Student: The surface this antibody Fv covers is a patch of helices and loops on a transcription initiation protein from Bacteroidota.

The target sequence is: MRKFALMFRMDSTSKDANPSKAQMEVYMGQWTKWINYISEKGQLAEGGNHFGPQGKVVRPHHIQEGFYEVNHEYVAGYIIVMGKDMLEAVALARECPILNGEGTSIEIREIVPPGNV

The starting design is: VH: QVQLQQSGPELEKPGASVKISCKASGYTFTDFDMNWVKQSHGKSLEWIGLIFPEDGYTSYNQKFRGKATLTVDKSSSTAYMDLLSLTSEDSAVYFCARLSRGRIKEDYWGSGTPVTVSS VL: DIELTQSPAIMSASPGEKVTMTCSASSSVYKLHWYQQKSGTSPKRWIYDASTLLSGVPGRFSGSGSGNSYSLTISSVEAEDDATYYCQQHEPLSGTFGSGTKVEIK

Co-folded model of the target and the binder:
């Protein structure tokens, strides 16, 4: 089983970055169900990680206040899943409830073990 | 402009199979999933399923598993639906549709393919 | 599997009347959309995410609701509003339509 990082992006200008209380409750229930589904399959290596609103970007010659944002998109959280290949990681991500939000995406990157670099 | 051009009317006998086509133009075919919807005369819309053209991934309404099969041909930007073991209950108009979400709120629908199954 | 039940199934109205129809979900949904379908044509998305009107939709239309209960209102119906209206839930891998409300304008 190979490891894949799933990084959840949101659009800061979308109303879906600030859903209503009712929408948030539905989403959180769907999220919990999705996470539990992956965990019950033994495919959840690290999960349930949403980032807080604070961040900094350390660059070679200065520290930028705030989290990294390009074209109004930012990473709102991540999980790490186990899968046999990228195709399986994509299949898991397709079911993620975040994809009902306007301007959302999931970037999937395979995690390569250290020591072979 | 986005267009979904569907194949023409079908008249079939019970037990036969039919393949309906939906040719997409005016957008990058592999960027959006394609949905199929059934509408029997005087009845509501039923979502059949969707297909992602890039990799052929499908999701079906459970009612249509074993009845409908969705495929694509990326080189011709065409989606297909096969209906198997036809009965009179399969007589309907079948639509293909790009049911967009996210930043694009607009949907695009084909004009529908009538299928008549007569005994 | 989410079921979307619309009420009423059929209604009649005279021009200028206010009409309201409902969509009830068997469990709460994140986003609910509305479609208009005129006889002999393809459906058209009409309202996005409960209350946002699509381009070209007359201002007499409005939508509201959340969770498992939604409504569509036409403040003063016109003859061109004669159509069937469907609610729809569209999750990442699902596109369930409601049972439909047929509006007949006399």
């Amino acid at each position: 089983m190979r490891k894949f990082a799933l990084m959840f992006r949101m659009d800061s200008t979308s109303k879906d970055a600030n859903p209503s209380k009712a929408q948030m409750e539905v989403y959180m229930g769907q999220w919990t169900k999705w996470i539990n589904y992956i965990s019950e399959k033994g495919q959840l290596a690290e999960g349930g990680n949403h980032f807080g609103p604070q961040g900094k970007v350390v660059r070679p010659h200065h520290i930028q206040e705030g989290f990294y944002e390009v074209n109004h998109e930012y990473v709102a959280g991540y999980i790490i899943v186990m899968g046999k290949d990228m195709l399986e990681a994509v299949a898991l991500a397709r079911e993620c409830p975040i994809l009902n939000g306007e301007g959302t995406s999931i970037e999937i990157r395979e995690i390569v073990p250290p020591g072979n670099v | 402009q986005v267009q979904l051009q569907q194949s023409g009317p079908e008249l079939e006998k019970p037990g036969a199979s039919v393949k309906i086509s939906c040719k997409a133009s005016g957008y990058t075919f592999t960027d959006f999933d394609m949905n199929w919807v059934k509408q029997s005369h005087g009845k509501s819309l039923e979502w059949i399923g969707l297909i992602f053209p890039e990799d052929g991934y499908t999701s079906y309404n459970q009612k249509f598993r074993g009845k409908a099969t969705l495929t694509v041909d990326k080189s011709s930007s065409t989606a297909y639906m096969d209906l198997l073991s036809l009965t009179s209950e399969d007589s309907a108009v079948y639509f293909c549709a790009r049911l967009s979400r996210g930043r694009i709120k607009e949907d695009y629908w084909g004009s529908g393919t009538p299928v008549t199954v007569s005994s | 599997d989410i079921e979307l039940t619309q009420s009423p199934a059929i209604m009649s109205a005279s021009p200028g009347e206010k009409v309201t129809m409902t969509c009830s979900a068997s469990s709460s949904v994140y986003k609910l959309h509305w479609y208009q379908q005129k006889s002999g044509t393809s459906p058209k998305r009409w309202i996005y995410d409960a209350s946002t009107l699509l381009s070209g939709v007359p201002g007499r239309f409005s939508g509201s609701g959340s969770g498992n209960s939604y409504s569509l209102t036409i403040s003063s119906v016109e003859a061109e509003d004669d159509a069937t209206y469907y609610c729809q839930q569209h999750e990442p891998l699902s596109g369930t339509f409601g049972s439909g409300t047929k509006v007949e304008i006399k």

What holds the two together?

Tutor: The structures and outcomes here all come from prediction, and none is a laboratory measurement. With each chain numbered sequentially, heavy Phe52, Asp55 and Tyr57 gather around target Arg94, while the heavy CDR3 reaches target Glu102. The light chain meets target Asp16, Gln23, Tyr27, Gln30 and Asn100.

Student: The first mutant combines heavy Asp55Leu and light Glu91Asn. Asp55, in CDR2, forms a salt bridge with target Arg94, and Glu91, in CDR3, hydrogen-bonds to target Gln30 and Asn100. What happens?

Tutor: Predicted binding is about the same, so neither edit is kept. The pose shifts, leaving Leu55 without a steady contact and Asn91 just grazing target Tyr37. Heavy Asp33 picks up a salt bridge to target Arg94, which may offset the one lost.

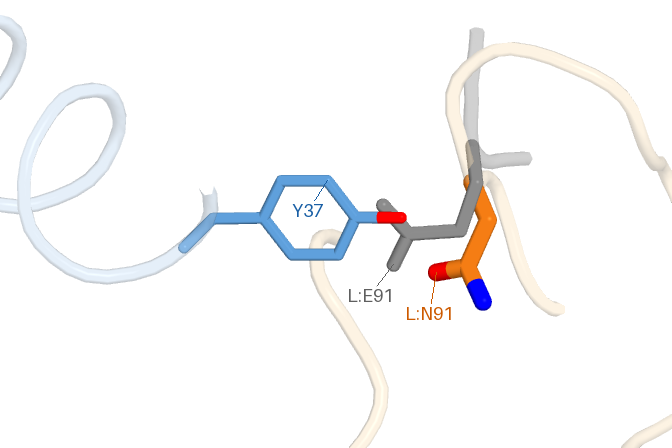
Light Glu91Asn near target Tyr37, with the old binder laid onto the new pose; in close-ups the old side chain is gray, the new one orange and the target's residues blue. Dashes in these pictures mark polar contacts in a single prediction; a bond that most other predictions lack is treated as absent in the text.

Student: What about heavy Gly102Thr with light Lys31Arg? Gly102, in CDR3, only brushes target Gly101 and Glu102. Lys31, in CDR1, pairs with target Asp16 and hydrogen-bonds to the backbone of target Asn100.

Tutor: The modelled interface improves, making this the best design so far. Thr102 rests against target Glu102, and Arg31 keeps the lysine's interactions. Hydrogen bonds also appear from light Tyr30 to target Asp16, and from light Tyr48 and the heavy Arg103 backbone to target Glu102. Threonine may fill a small gap, and arginine offers more hydrogen-bond donors, but their effects cannot be separated.

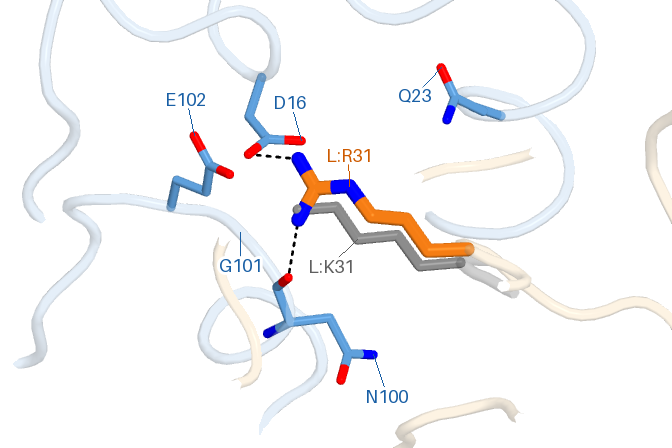
Light Lys31Arg beside target Asp16 and Asn100.

Student: From there, take light Arg31Lys and light Tyr48Phe. Arg31 holds target Asp16 and Asn100, and the framework residue Tyr48 hydrogen-bonds to target Glu102.

Tutor: That is a far poorer predicted binder, in a different pose. Lys31 scarcely reaches target Lys33, and Phe48 has no lasting contact. Phenylalanine lacks the hydroxyl for that hydrogen bond, which could matter, though the return to lysine may contribute too.

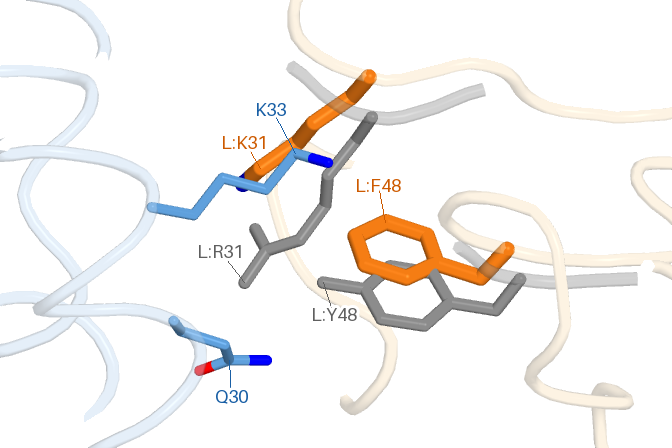
Light Arg31Lys and Tyr48Phe near target Gln30 and Lys33, with the old binder laid onto the new pose.

Student: And heavy Phe32Ala? This CDR1 phenylalanine makes no steady contact with the target.

Tutor: The predicted loss is large, and the pose shifts. Alanine makes no steady contact either, so contacts don't explain it. Perhaps the ring supports the neighboring binding loops from within.

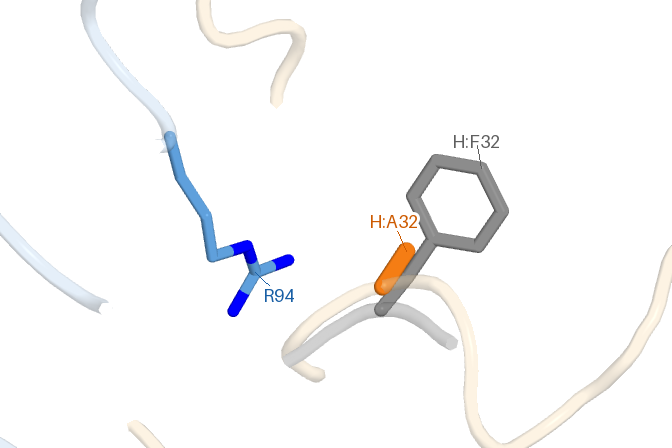
Heavy Phe32Ala and target Arg94, with the old binder laid onto the new pose.

Student: How does light Tyr30Asn fare? In CDR1, Tyr30 lies against target Gln23 and Tyr27, hydrogen-bonds to target Asp16, and has a backbone hydrogen bond with Gln23.

Tutor: The modelled interface deteriorates sharply, and no reliable pose emerges. Asparagine can hydrogen-bond, but it probably cannot replace a broad ring lying along the target's helix.

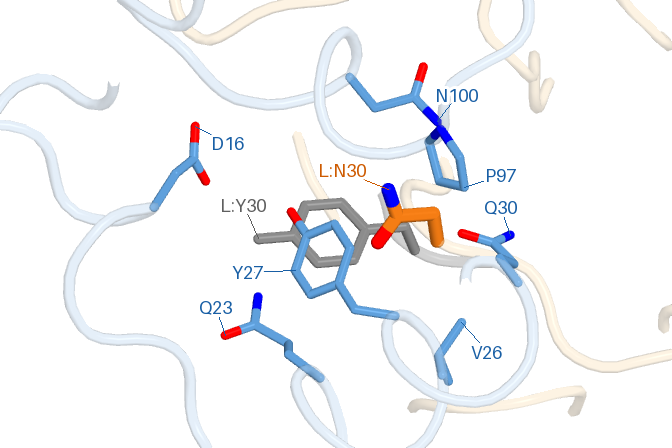
Light Tyr30Asn among target Asp16, Gln23 and Tyr27.

Student: Suppose we pair heavy Phe52Tyr with heavy Ser100Asp. Phe52 leans on target Arg94, while Ser100, in CDR3, has no regular partner on the target.

Tutor: Together they give a much poorer predicted binder, whose placement is uncertain. The added hydroxyl might crowd the site around target Arg94, or the new charge might disturb the heavy CDR3. Either edit could be responsible.

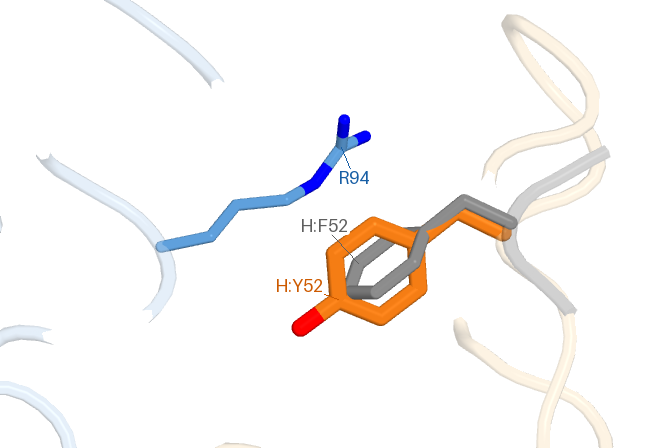
Heavy Phe52Tyr near target Arg94, with the mutant laid onto the earlier design's pose.

Student: Light Leu93, in CDR3, sits against target Arg94 and Glu95. What does Leu93Asp do?

Tutor: It brings a large predicted loss, with no trustworthy pose. Aspartate could in principle pair with the arginine, but it gives up leucine's nonpolar surface and puts a negative charge near target Glu95. Those costs plausibly dominate.

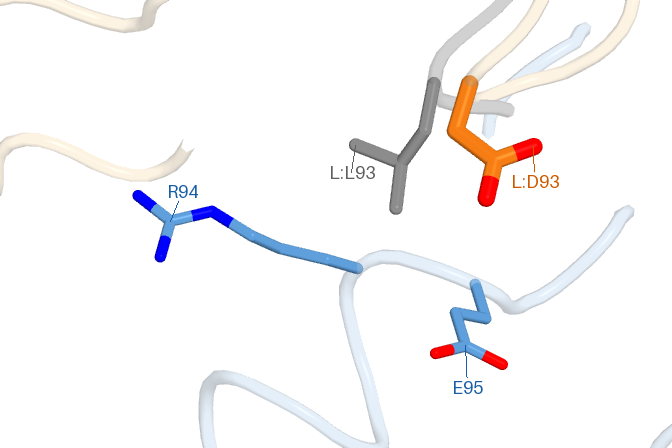
Light Leu93Asp by target Arg94 and Glu95, with the mutant laid onto the earlier design's pose.

Student: What about heavy Thr102His, where the threonine touches target Glu102?

Tutor: Predicted binding falls steeply, and the binder finds no convincing position. Since both glycine and threonine are accommodated here, the imidazole ring may be too bulky so close to the target's loop.

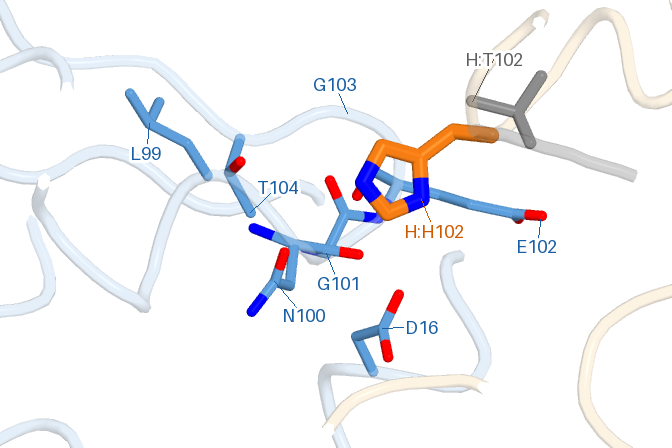
Heavy Thr102His beside target Gly101 and Glu102, with the mutant laid onto the earlier design's pose.

Student: Consider light Glu91Tyr. In the best design so far, Glu91 makes only glancing contact with target Gln30 and Asn100.

Tutor: This is a better predicted binder and becomes the best design so far. Tyr91 settles against target Gln30, probably offering more packing surface than the loosely engaged glutamate. Heavy Tyr57 gains a hydrogen bond to target Glu95, heavy Arg101 bonds backbone to backbone with target Gly101, and heavy Thr102 packs against that glycine. In exchange, light Tyr30 and Tyr48 lose their bonds to target Asp16 and Glu102, and light Pro92 leaves target Asn100.

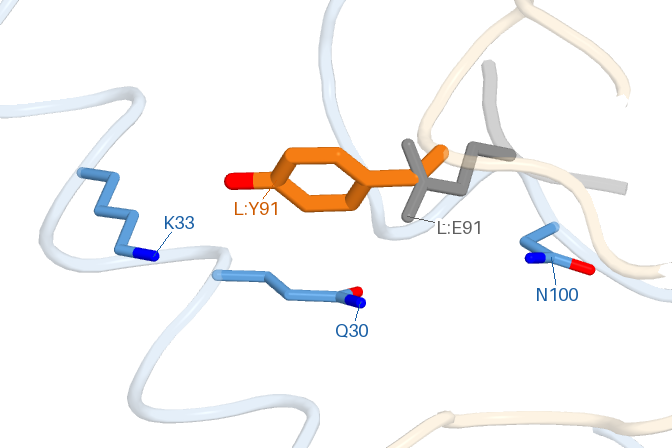
Light Glu91Tyr near target Gln30, Lys33 and Asn100.

Student: On that design, what does light Arg31His do? Arg31 packs against target Asp16, forms a salt bridge with it, and hydrogen-bonds to the backbones of target Asp16 and Asn100.

Tutor: The modelled interface deteriorates. His31 still hydrogen-bonds to both residues, but the salt bridge is gone, as expected of a shorter, mostly neutral side chain. That may account for the decline. Light Tyr30 regains its bond to target Asp16, while heavy Tyr57 lets go of target Ala91 and Glu95.

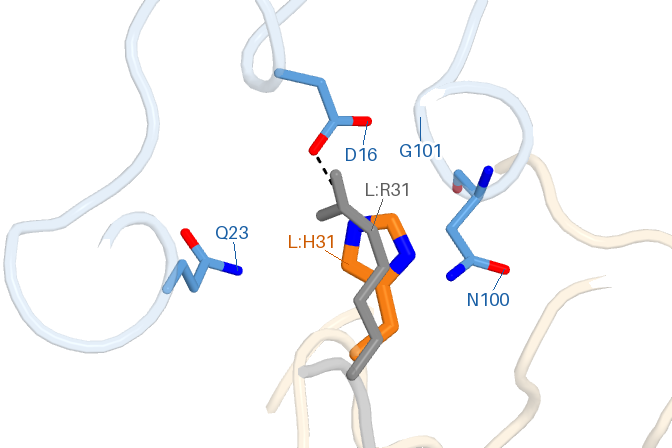
Light Arg31His beside target Asp16 and Asn100.

Student: And heavy Arg101Lys? This CDR3 arginine bonds through its backbone to the backbone of target Gly101.

Tutor: The result is a predicted loss. Lys101 only skims target Glu102, and the backbone bond disappears. Some light-chain contacts form, but heavy Thr102 and Ile104 lose packing on the target's loop. The charge is unchanged, so arginine's shape may help position the heavy CDR3.

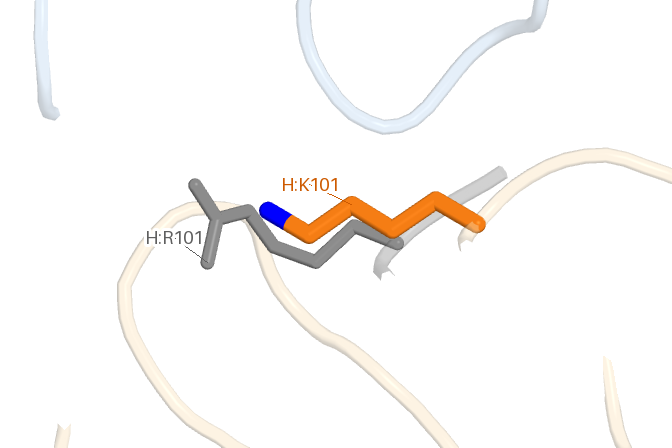
Heavy Arg101Lys, with no target residue close enough to be drawn.

Student: Take heavy Phe52Trp with light Asp49Val. Phe52 rests on target Arg94. Asp49, in CDR2, hydrogen-bonds to target Gln23 but lies near the like charge of target Asp16.

Tutor: The modelled interface deteriorates badly, leaving no dependable pose. Valine removes the like charge but cannot make the side-chain hydrogen bond, and tryptophan may be too large. The pair doesn't tell us which matters.

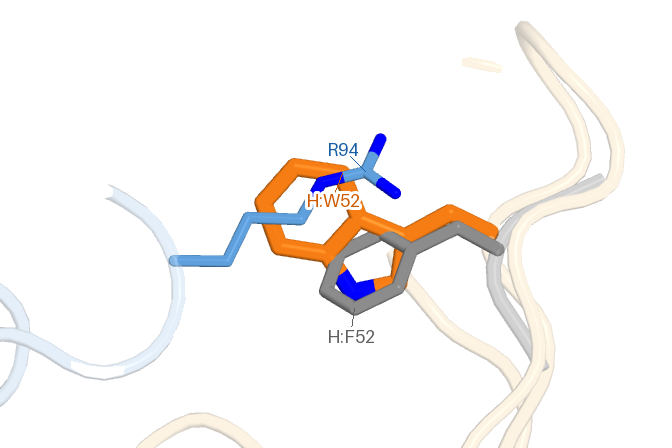
Heavy Phe52Trp next to target Arg94.

Student: What of light Tyr30Arg with light Asp49Gly? Tyr30 now covers target Pro19, Gln23, Tyr27 and Asn100, and both it and Asp49 hydrogen-bond with target Gln23.

Tutor: Predicted binding is far weaker, and the pose is unresolved. Losing the ring is a plausible cause, in line with Tyr30Asn, although glycine also removes the side chain that bonds to target Gln23.

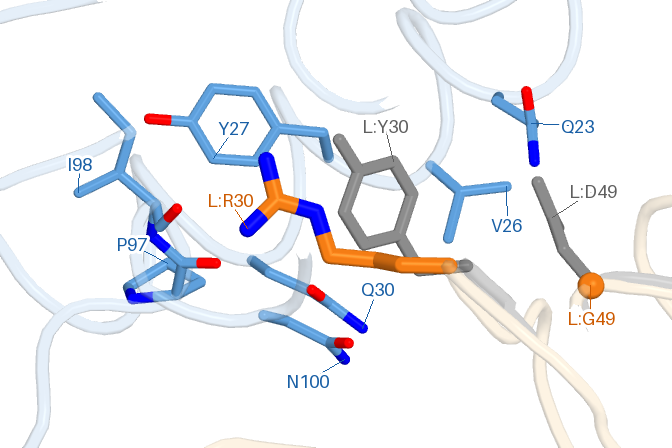
Light Tyr30Arg and Asp49Gly near target Gln23, Tyr27 and Asn100, with the mutant laid onto the earlier design's pose.

Student: How about heavy Arg103Gln with light Tyr91Leu? Arg103, in CDR3, now hardly touches target Asp16 and Glu102, and Tyr91 sits on target Gln30.

Tutor: A large predicted loss follows, with a shifted pose. Gln103 hydrogen-bonds to target Gln30 and, through backbone, to target Asn100, while Leu91 packs against target Tyr37. Heavy Tyr57 and Arg101 lose their holds on target Ala91, Glu95 and Gly101. The new contacts apparently fail to compensate, though neither edit can be singled out.

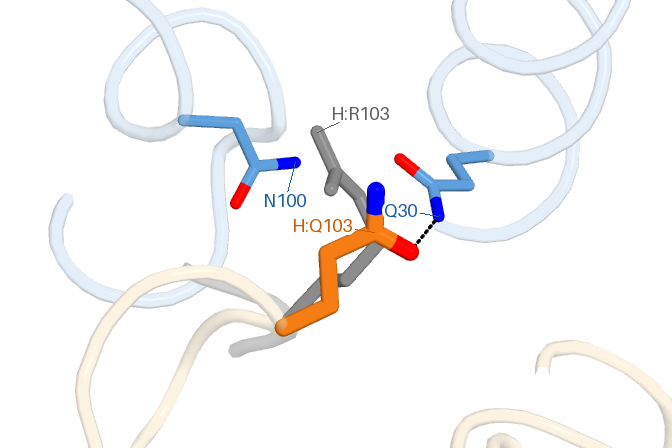
Heavy Arg103Gln near target Gln30 and Asn100, with the old binder laid onto the new pose.

Student: Which design comes out best overall?

Tutor: The one carrying heavy Gly102Thr, light Lys31Arg and light Glu91Tyr. It is a far better predicted binder than the start, with a confidently modelled interface.

Its sequence is: VH: QVQLQQSGPELEKPGASVKISCKASGYTFTDFDMNWVKQSHGKSLEWIGLIFPEDGYTSYNQKFRGKATLTVDKSSSTAYMDLLSLTSEDSAVYFCARLSRTRIKEDYWGSGTPVTVSS VL: DIELTQSPAIMSASPGEKVTMTCSASSSVYRLHWYQQKSGTSPKRWIYDASTLLSGVPGRFSGSGSGNSYSLTISSVEAEDDATYYCQQHYPLSGTFGSGTKVEIK

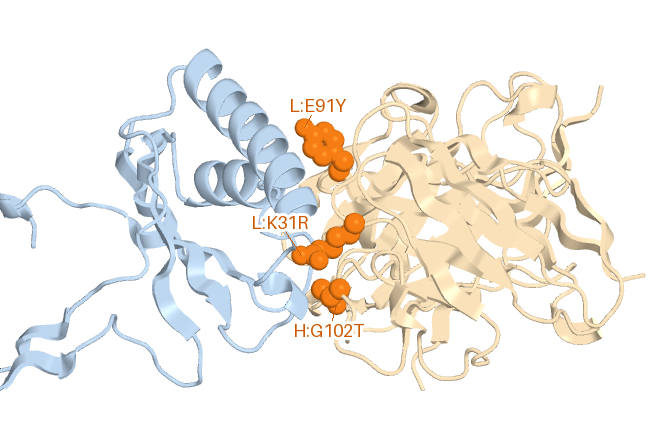
The whole final complex, with the target pale blue, the binder pale orange and the side chains that differ from the start as orange spheres.

Student: So what does this target want from a binder?

Tutor: The predictions favor tyrosines at light 30 and 91, against target Gln23, Tyr27 and Gln30, and a long, positive side chain at light 31, reaching target Asp16 and Asn100. At the target's Gly101 and Glu102, they favor a compact threonine at heavy 102 with arginine before it. Around target Arg94, the best design keeps heavy Phe52, Asp55 and Tyr57, though Asp55 may be replaceable.

They argue against removing the ring at light 30, bulk at heavy 102, a negative charge at light 93, and trimming heavy Phe32, even though it has no steady contact. Heavy Phe52 and light Tyr48 and Asp49 also look safer left alone, but that evidence comes only from paired edits.